# Nanobody mutations at the surface of a RelE/StbE toxin

The target was a type II toxin-antitoxin system mRNA interferase toxin of the RelE/StbE family, from the Patescibacteria group.

Target sequence: MRLYFTSHFRRVFKQRCRKNQKLKIKIDRQIDLFQNNISHQSLRVHKLKGERINESAFWIEGNLRIVFVKDKQDLILTDIITHDEY

Starting nanobody, numbered sequentially along the chain: QVKLEESGGGSVQAGGSLRLSCAASGHIDNIEQMGWFRQVPGKEREGVARIFIDIDIAWYADSVRDRFTISQDNAKNTVYLQMNSLKLEDTAIYYCTLVYADQPPTDESNYVWGQGTQVTVSS

All structures and binding effects described here were computational predictions, with no experimental measurements behind them.

## CDR3 and the target's Y4

The first mutant, P105I, was predicted to be harmful. The binder's P105, in CDR3, had packed against Y4 on a target strand. Isoleucine kept the position hydrophobic, yet the mutant could not be placed reliably on the target, and the starting design was retained.

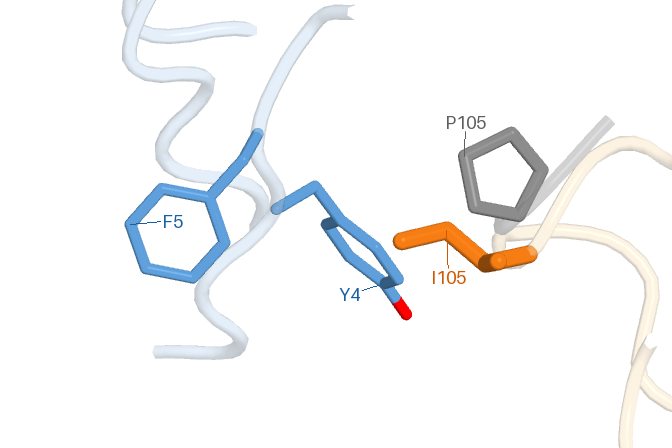
P105I beside target Y4 and F5, with the old side chain in gray, the new one in orange and target residues in blue. Throughout, dashed lines are the polar contacts of just the one model drawn; a bond that most other predictions lack is treated as absent in the text.

## CDR2 and the hydrophobic patch

I53T was predicted to be harmless, ranking about level with the start. Neither isoleucine nor the more polar threonine made a lasting target contact from this CDR2 position. The mutation was not kept.

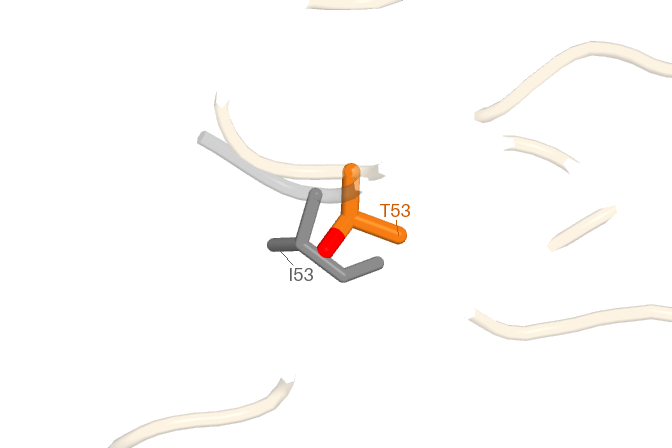
I53T, with no target residue near enough to draw.

With D54N, I55L, D56S and Y111T together, the modelled interaction got much weaker. The binder's D54 had formed salt bridges with the target's helical R10 and K14, while I55 packed against F5, R10, F13 and K14. D56 and Y111 had only grazed the target. Losing the negative charge at 54 plausibly hurt, but no dependable binding arrangement emerged, and no single mutation could be blamed.

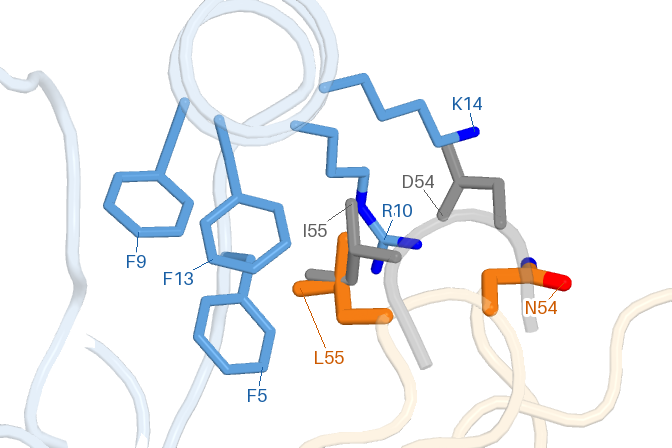
I55L and D54N near target F5, R10, F13 and K14.

The CDR2 mutant R50Y, F52Y, D56I and W59E ranked far worse. The binder's F52 had rested on target F5, and W59 had packed against L3 while hydrogen bonding to Q35 and the M1 backbone. R50 and D56 were peripheral. Glutamate offers little of tryptophan's nonpolar surface, which may help explain why the model found no convincing complex.

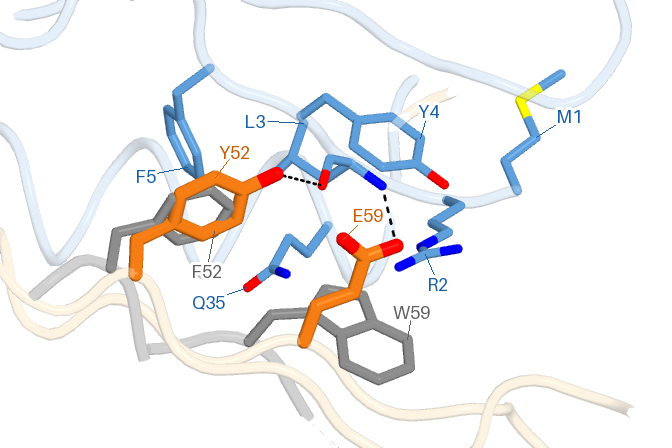
W59E and F52Y near target M1 to F5 and Q35.

## CDR1, CDR3 and the target's R10

Combining E32Y, A101E, P105I and Y111L gave a much better predicted binder. In CDR1, E32 had only brushed target R10, whereas Y32 packed against it and hydrogen bonded to the F5 backbone. In CDR3, A101 had no steady partner, but E101 formed a salt bridge with R10 and a hydrogen bond to S7. The target's arginine thus gained both an aromatic neighbor and another opposite charge, a plausible source of the improvement.

The binder's I105 packed on Y4 as proline had, F52 also reached Y4, and L111 lost tyrosine's faint contact with it. The credit belonged to the group, and all four mutations were carried forward in the best design so far.

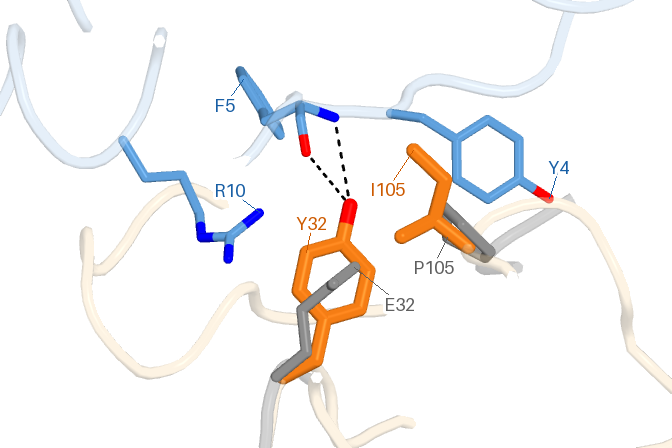
P105I and E32Y beside target Y4, F5 and R10.

The next mutant, I57M, E101I, I105G and T106D, was predicted to be severely damaging and had no well-defined placement. The binder's I57 had packed against target F5, F13 and I31, I105 against Y4, and T106 against Y4 and D74. Isoleucine at 101 could not sustain the salt bridge to R10, glycine removed a packing side chain, and aspartate at 106 might have repelled D74. Any of these could have contributed.

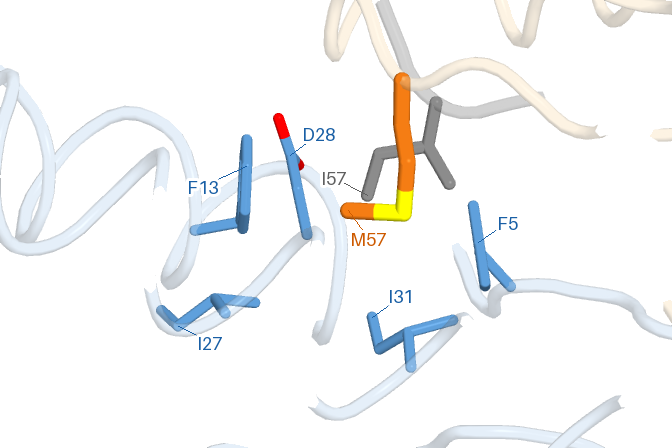
I57M among target F5, F13, I27, D28 and I31.

Y32N, D54G, I57T and T106I likewise made a much poorer predicted binder. The mutations removed the binder's ring and one of its acids from around target R10, made the side chain facing F5, F13 and I31 smaller and more polar, and enlarged the one facing Y4 and D74. These changes could account for the lack of a credible complex, though their effects were not separable.

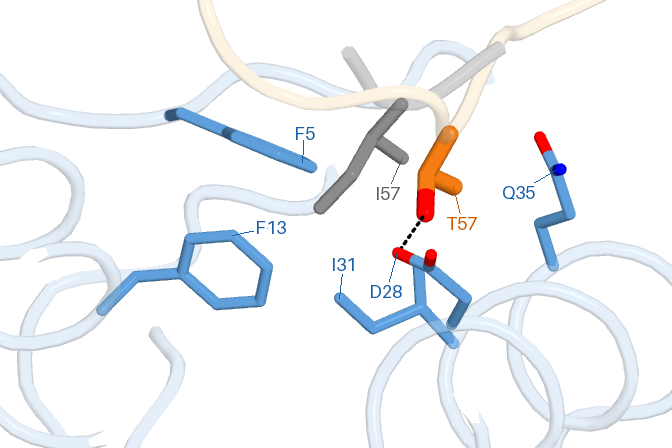
I57T near target F5, F13, D28, I31 and Q35.

## The strand around Y4 and the helix around D28

The single reversion I105P ranked worse than the best design so far. Proline still packed against target Y4, but other contacts rearranged: the binder's Y32 reached Y4, F52 reached L3, and W59 exchanged its packing on L3 for a hydrogen bond to Q35. The contacts did not clearly explain the decline. Since the opposite mutation had been harmful in the starting design, the preference at 105 apparently depended on the accompanying residues.

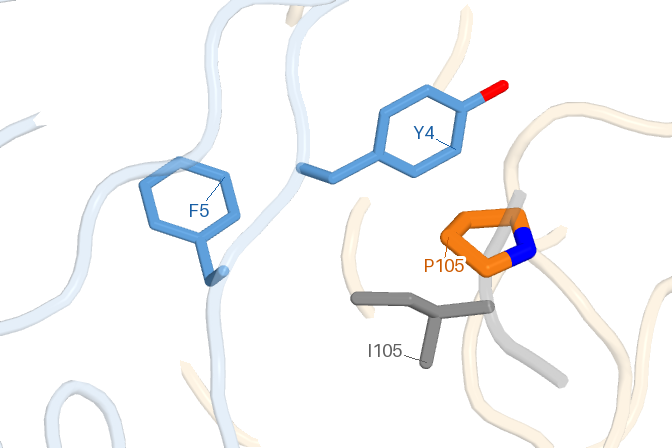
I105P beside target Y4 and F5.

The modelled interaction became far weaker with Y32H, R50F, F52N and D56G, and the nanobody's position was left uncertain. Its R50 and D56 had made only glancing contacts, but Y32 had engaged target R10 and the F5 backbone, and F52 had covered Y4 and F5. Smaller, more polar replacements probably suited those packing roles poorly.

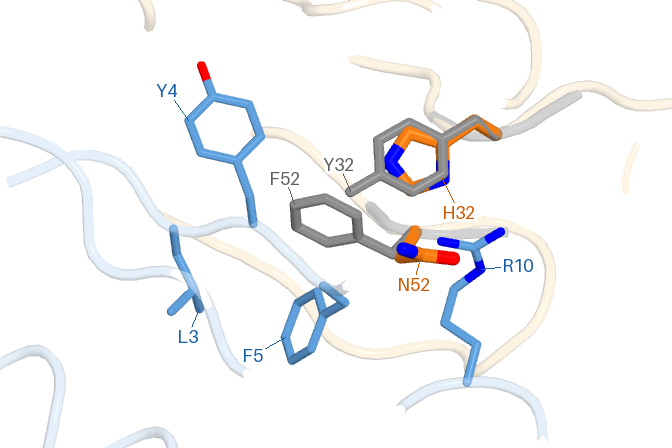
Y32H and F52N, laid onto the earlier design's pose, near target L3, Y4, F5 and R10.

Y32E, Q33M, A58T and I105P were together predicted to be harmful, and the nanobody shifted on the target. Its E32 formed a salt bridge with R10 in place of tyrosine's packing and backbone hydrogen bond. Position 33 stayed out of contact. In CDR2, T58 kept alanine's backbone hydrogen bond to Q35 and added bonds to D28, while D56, W59 and Y60 gained contacts with target K24, N36 and D32, respectively.

Meanwhile, binder positions 105 and 52 lost Y4, and W59 lost M1 and L3. The new helix contacts seemingly did not compensate for those given up along the strand.

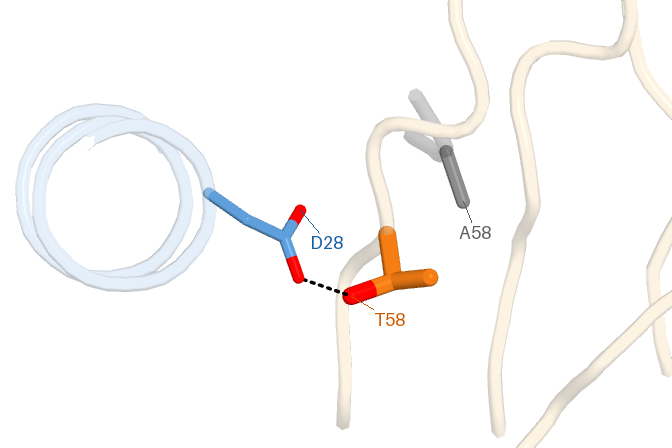
A58T beside target D28.

The mutant carrying I55T, D56E, I105K and T106A ranked much worse and yielded no trustworthy complex. The binder's I55 had packed on target F5, R10 and F13, I105 on Y4, and T106 on Y4 and D74, while D56 only skimmed K24. Adding polarity at 55 and charge at 105, while trimming 106, may have undermined packing on both the helix and the strand.

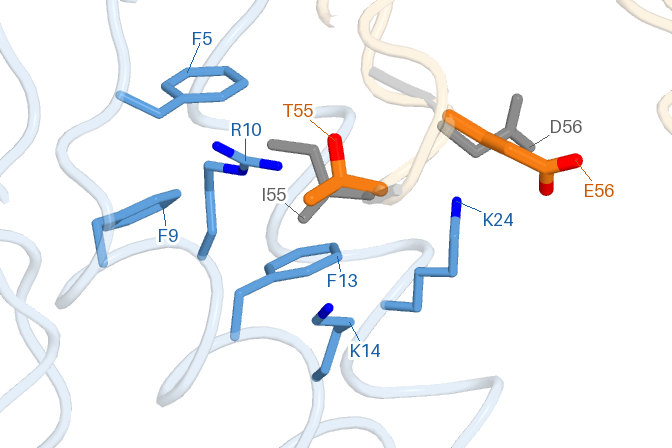
I55T and D56E near target F5, R10, F13, K14 and K24.

## CDR3 and the target's R2

E108S alone was predicted to be strongly damaging. The binder's E108 had formed a salt bridge with target R2, whereas the short, neutral serine found no stable partner. Nearby T106 also lost its packing on Y4, suggesting that the salt bridge helped hold this stretch of CDR3 against the strand.

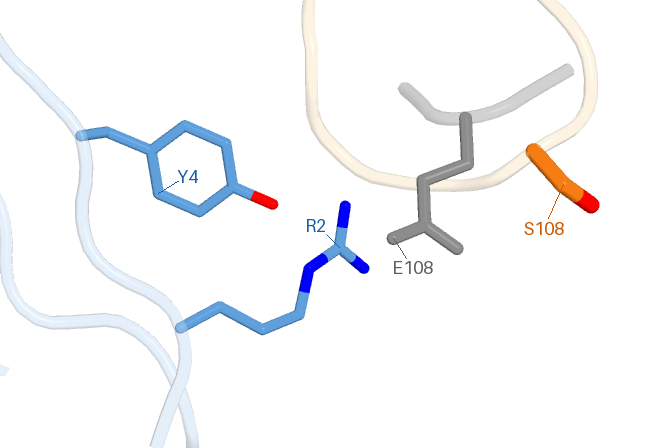
E108S beside target R2 and Y4.

I55V, A58T, E101A and I105P produced a far poorer predicted binder, with a shifted placement. The binder's V55 retained isoleucine's partners, T58 hydrogen bonded to target D28 instead of Q35, and P105 moved from Y4 to R2. A101 lost glutamate's bonds to S7 and R10, and Y32 left R10 for Y4 and the L3 backbone. F52 traded Y4 for L3, and W59 lost its bond to M1. Loosening the hold on R10 was one plausible cause among several.

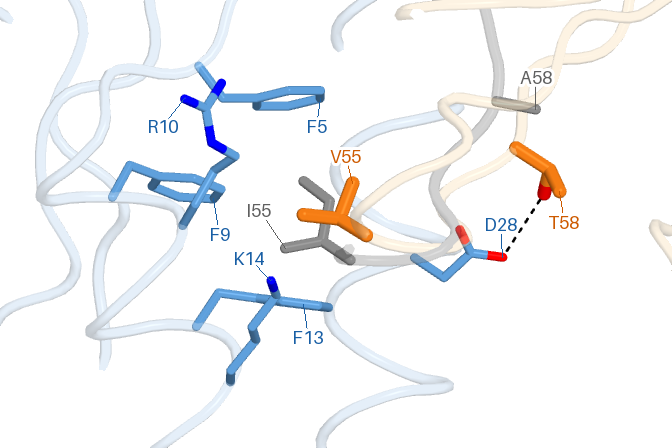
I55V and A58T near target F5, R10, F13, K14 and D28.

## Positions 33 and 52 and the target's aromatic residues

With R50F, F52W, D56L and I57V, the modelled interaction weakened sharply, leaving no reliable placement. The binder's marginal R50 and D56 lost their charges. Tryptophan might have crowded target Y4 and F5, where F52 had fitted, and valine might have underfilled I57's place against F5, F13 and I31. Hydrophobic replacements were evidently not sufficient.

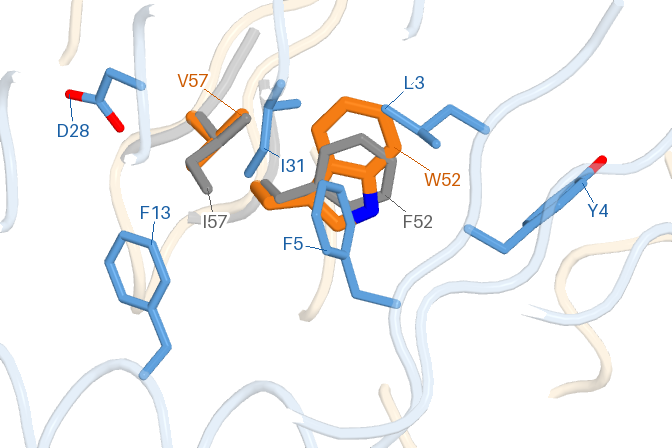
I57V and F52W near target Y4, F5, F13 and I31.

Q33F was predicted to be advantageous. Neither glutamine nor phenylalanine at this CDR1 position touched the target consistently, so direct contacts did not explain the gain. An effect on the loop carrying the binder's Y32 was conceivable. The mutation was kept in the best design so far.

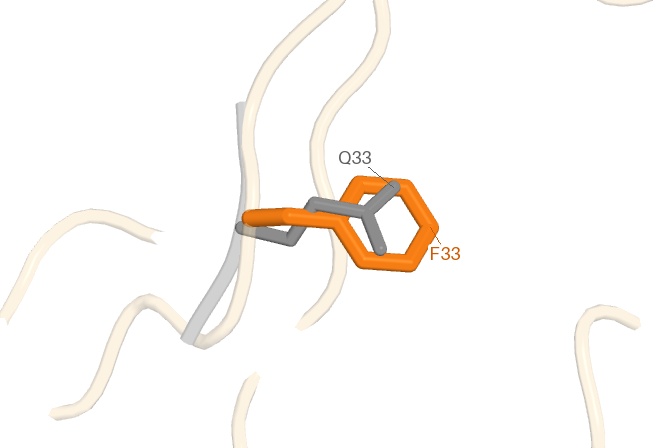
Q33F, with no target residue within drawing distance.

F52H was predicted to be very harmful. The binder's phenylalanine had packed against target Y4 and F5, but histidine held only F5. R50 picked up Y4 and the L3 backbone, and W59 reached R2, without rescuing the result. The smaller, more polar ring probably covered this aromatic surface less well.

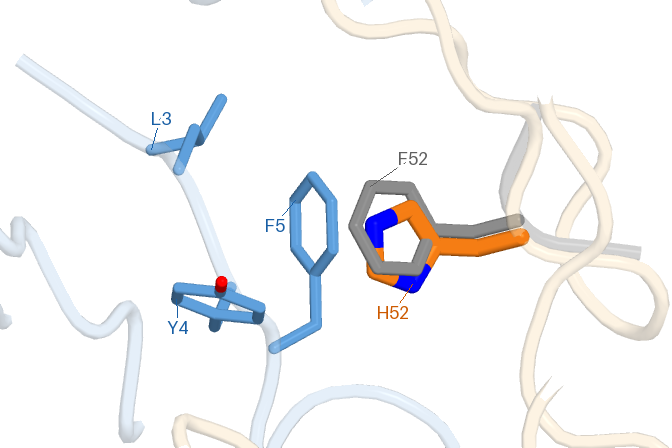
F52H beside target L3, Y4 and F5.

## The whole interface

The best design overall carried E32Y, Q33F, A101E, P105I and Y111L. It ranked far better than the start, and its interface was predicted with confidence.

Final sequence: QVKLEESGGGSVQAGGSLRLSCAASGHIDNIYFMGWFRQVPGKEREGVARIFIDIDIAWYADSVRDRFTISQDNAKNTVYLQMNSLKLEDTAIYYCTLVYEDQPITDESNLVWGQGTQVTVSS

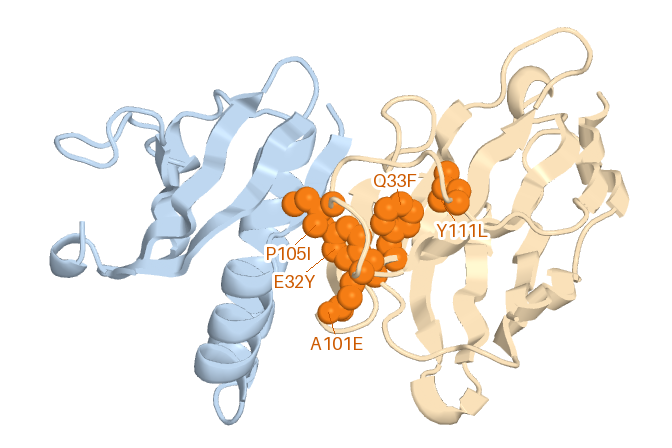
The final complex, with the target in pale blue, the binder in pale orange and side chains that differ from the start as orange spheres.

The predictions favored nonpolar packing on the target's Y4, F5 and F13, flanked by acids facing its basic residues. Single mutants supported the binder's phenylalanine at 52 over Y4 and F5, glutamate at 108 opposite R2, and phenylalanine at 33 for unexplained reasons. Isoleucine at 105, against Y4 and T6, was preferred only alongside the mutations that arrived with it.

Evidence elsewhere came from contacts and combined mutations. It favored the binder's Y32 against R10 and the F5 backbone, acids at 54 and 101 around R10, with D54 also reaching K14, and isoleucines at 55 and 57 against F5 and F13. Tryptophan at 59 on M1 and L3, threonine at 106 on Y4 and I76, and framework R65 on N36 completed the interface. The predictions argued against removing those acids, making the packing residues smaller or more polar, and trading contacts on the Y4 strand for hydrogen bonds around D28.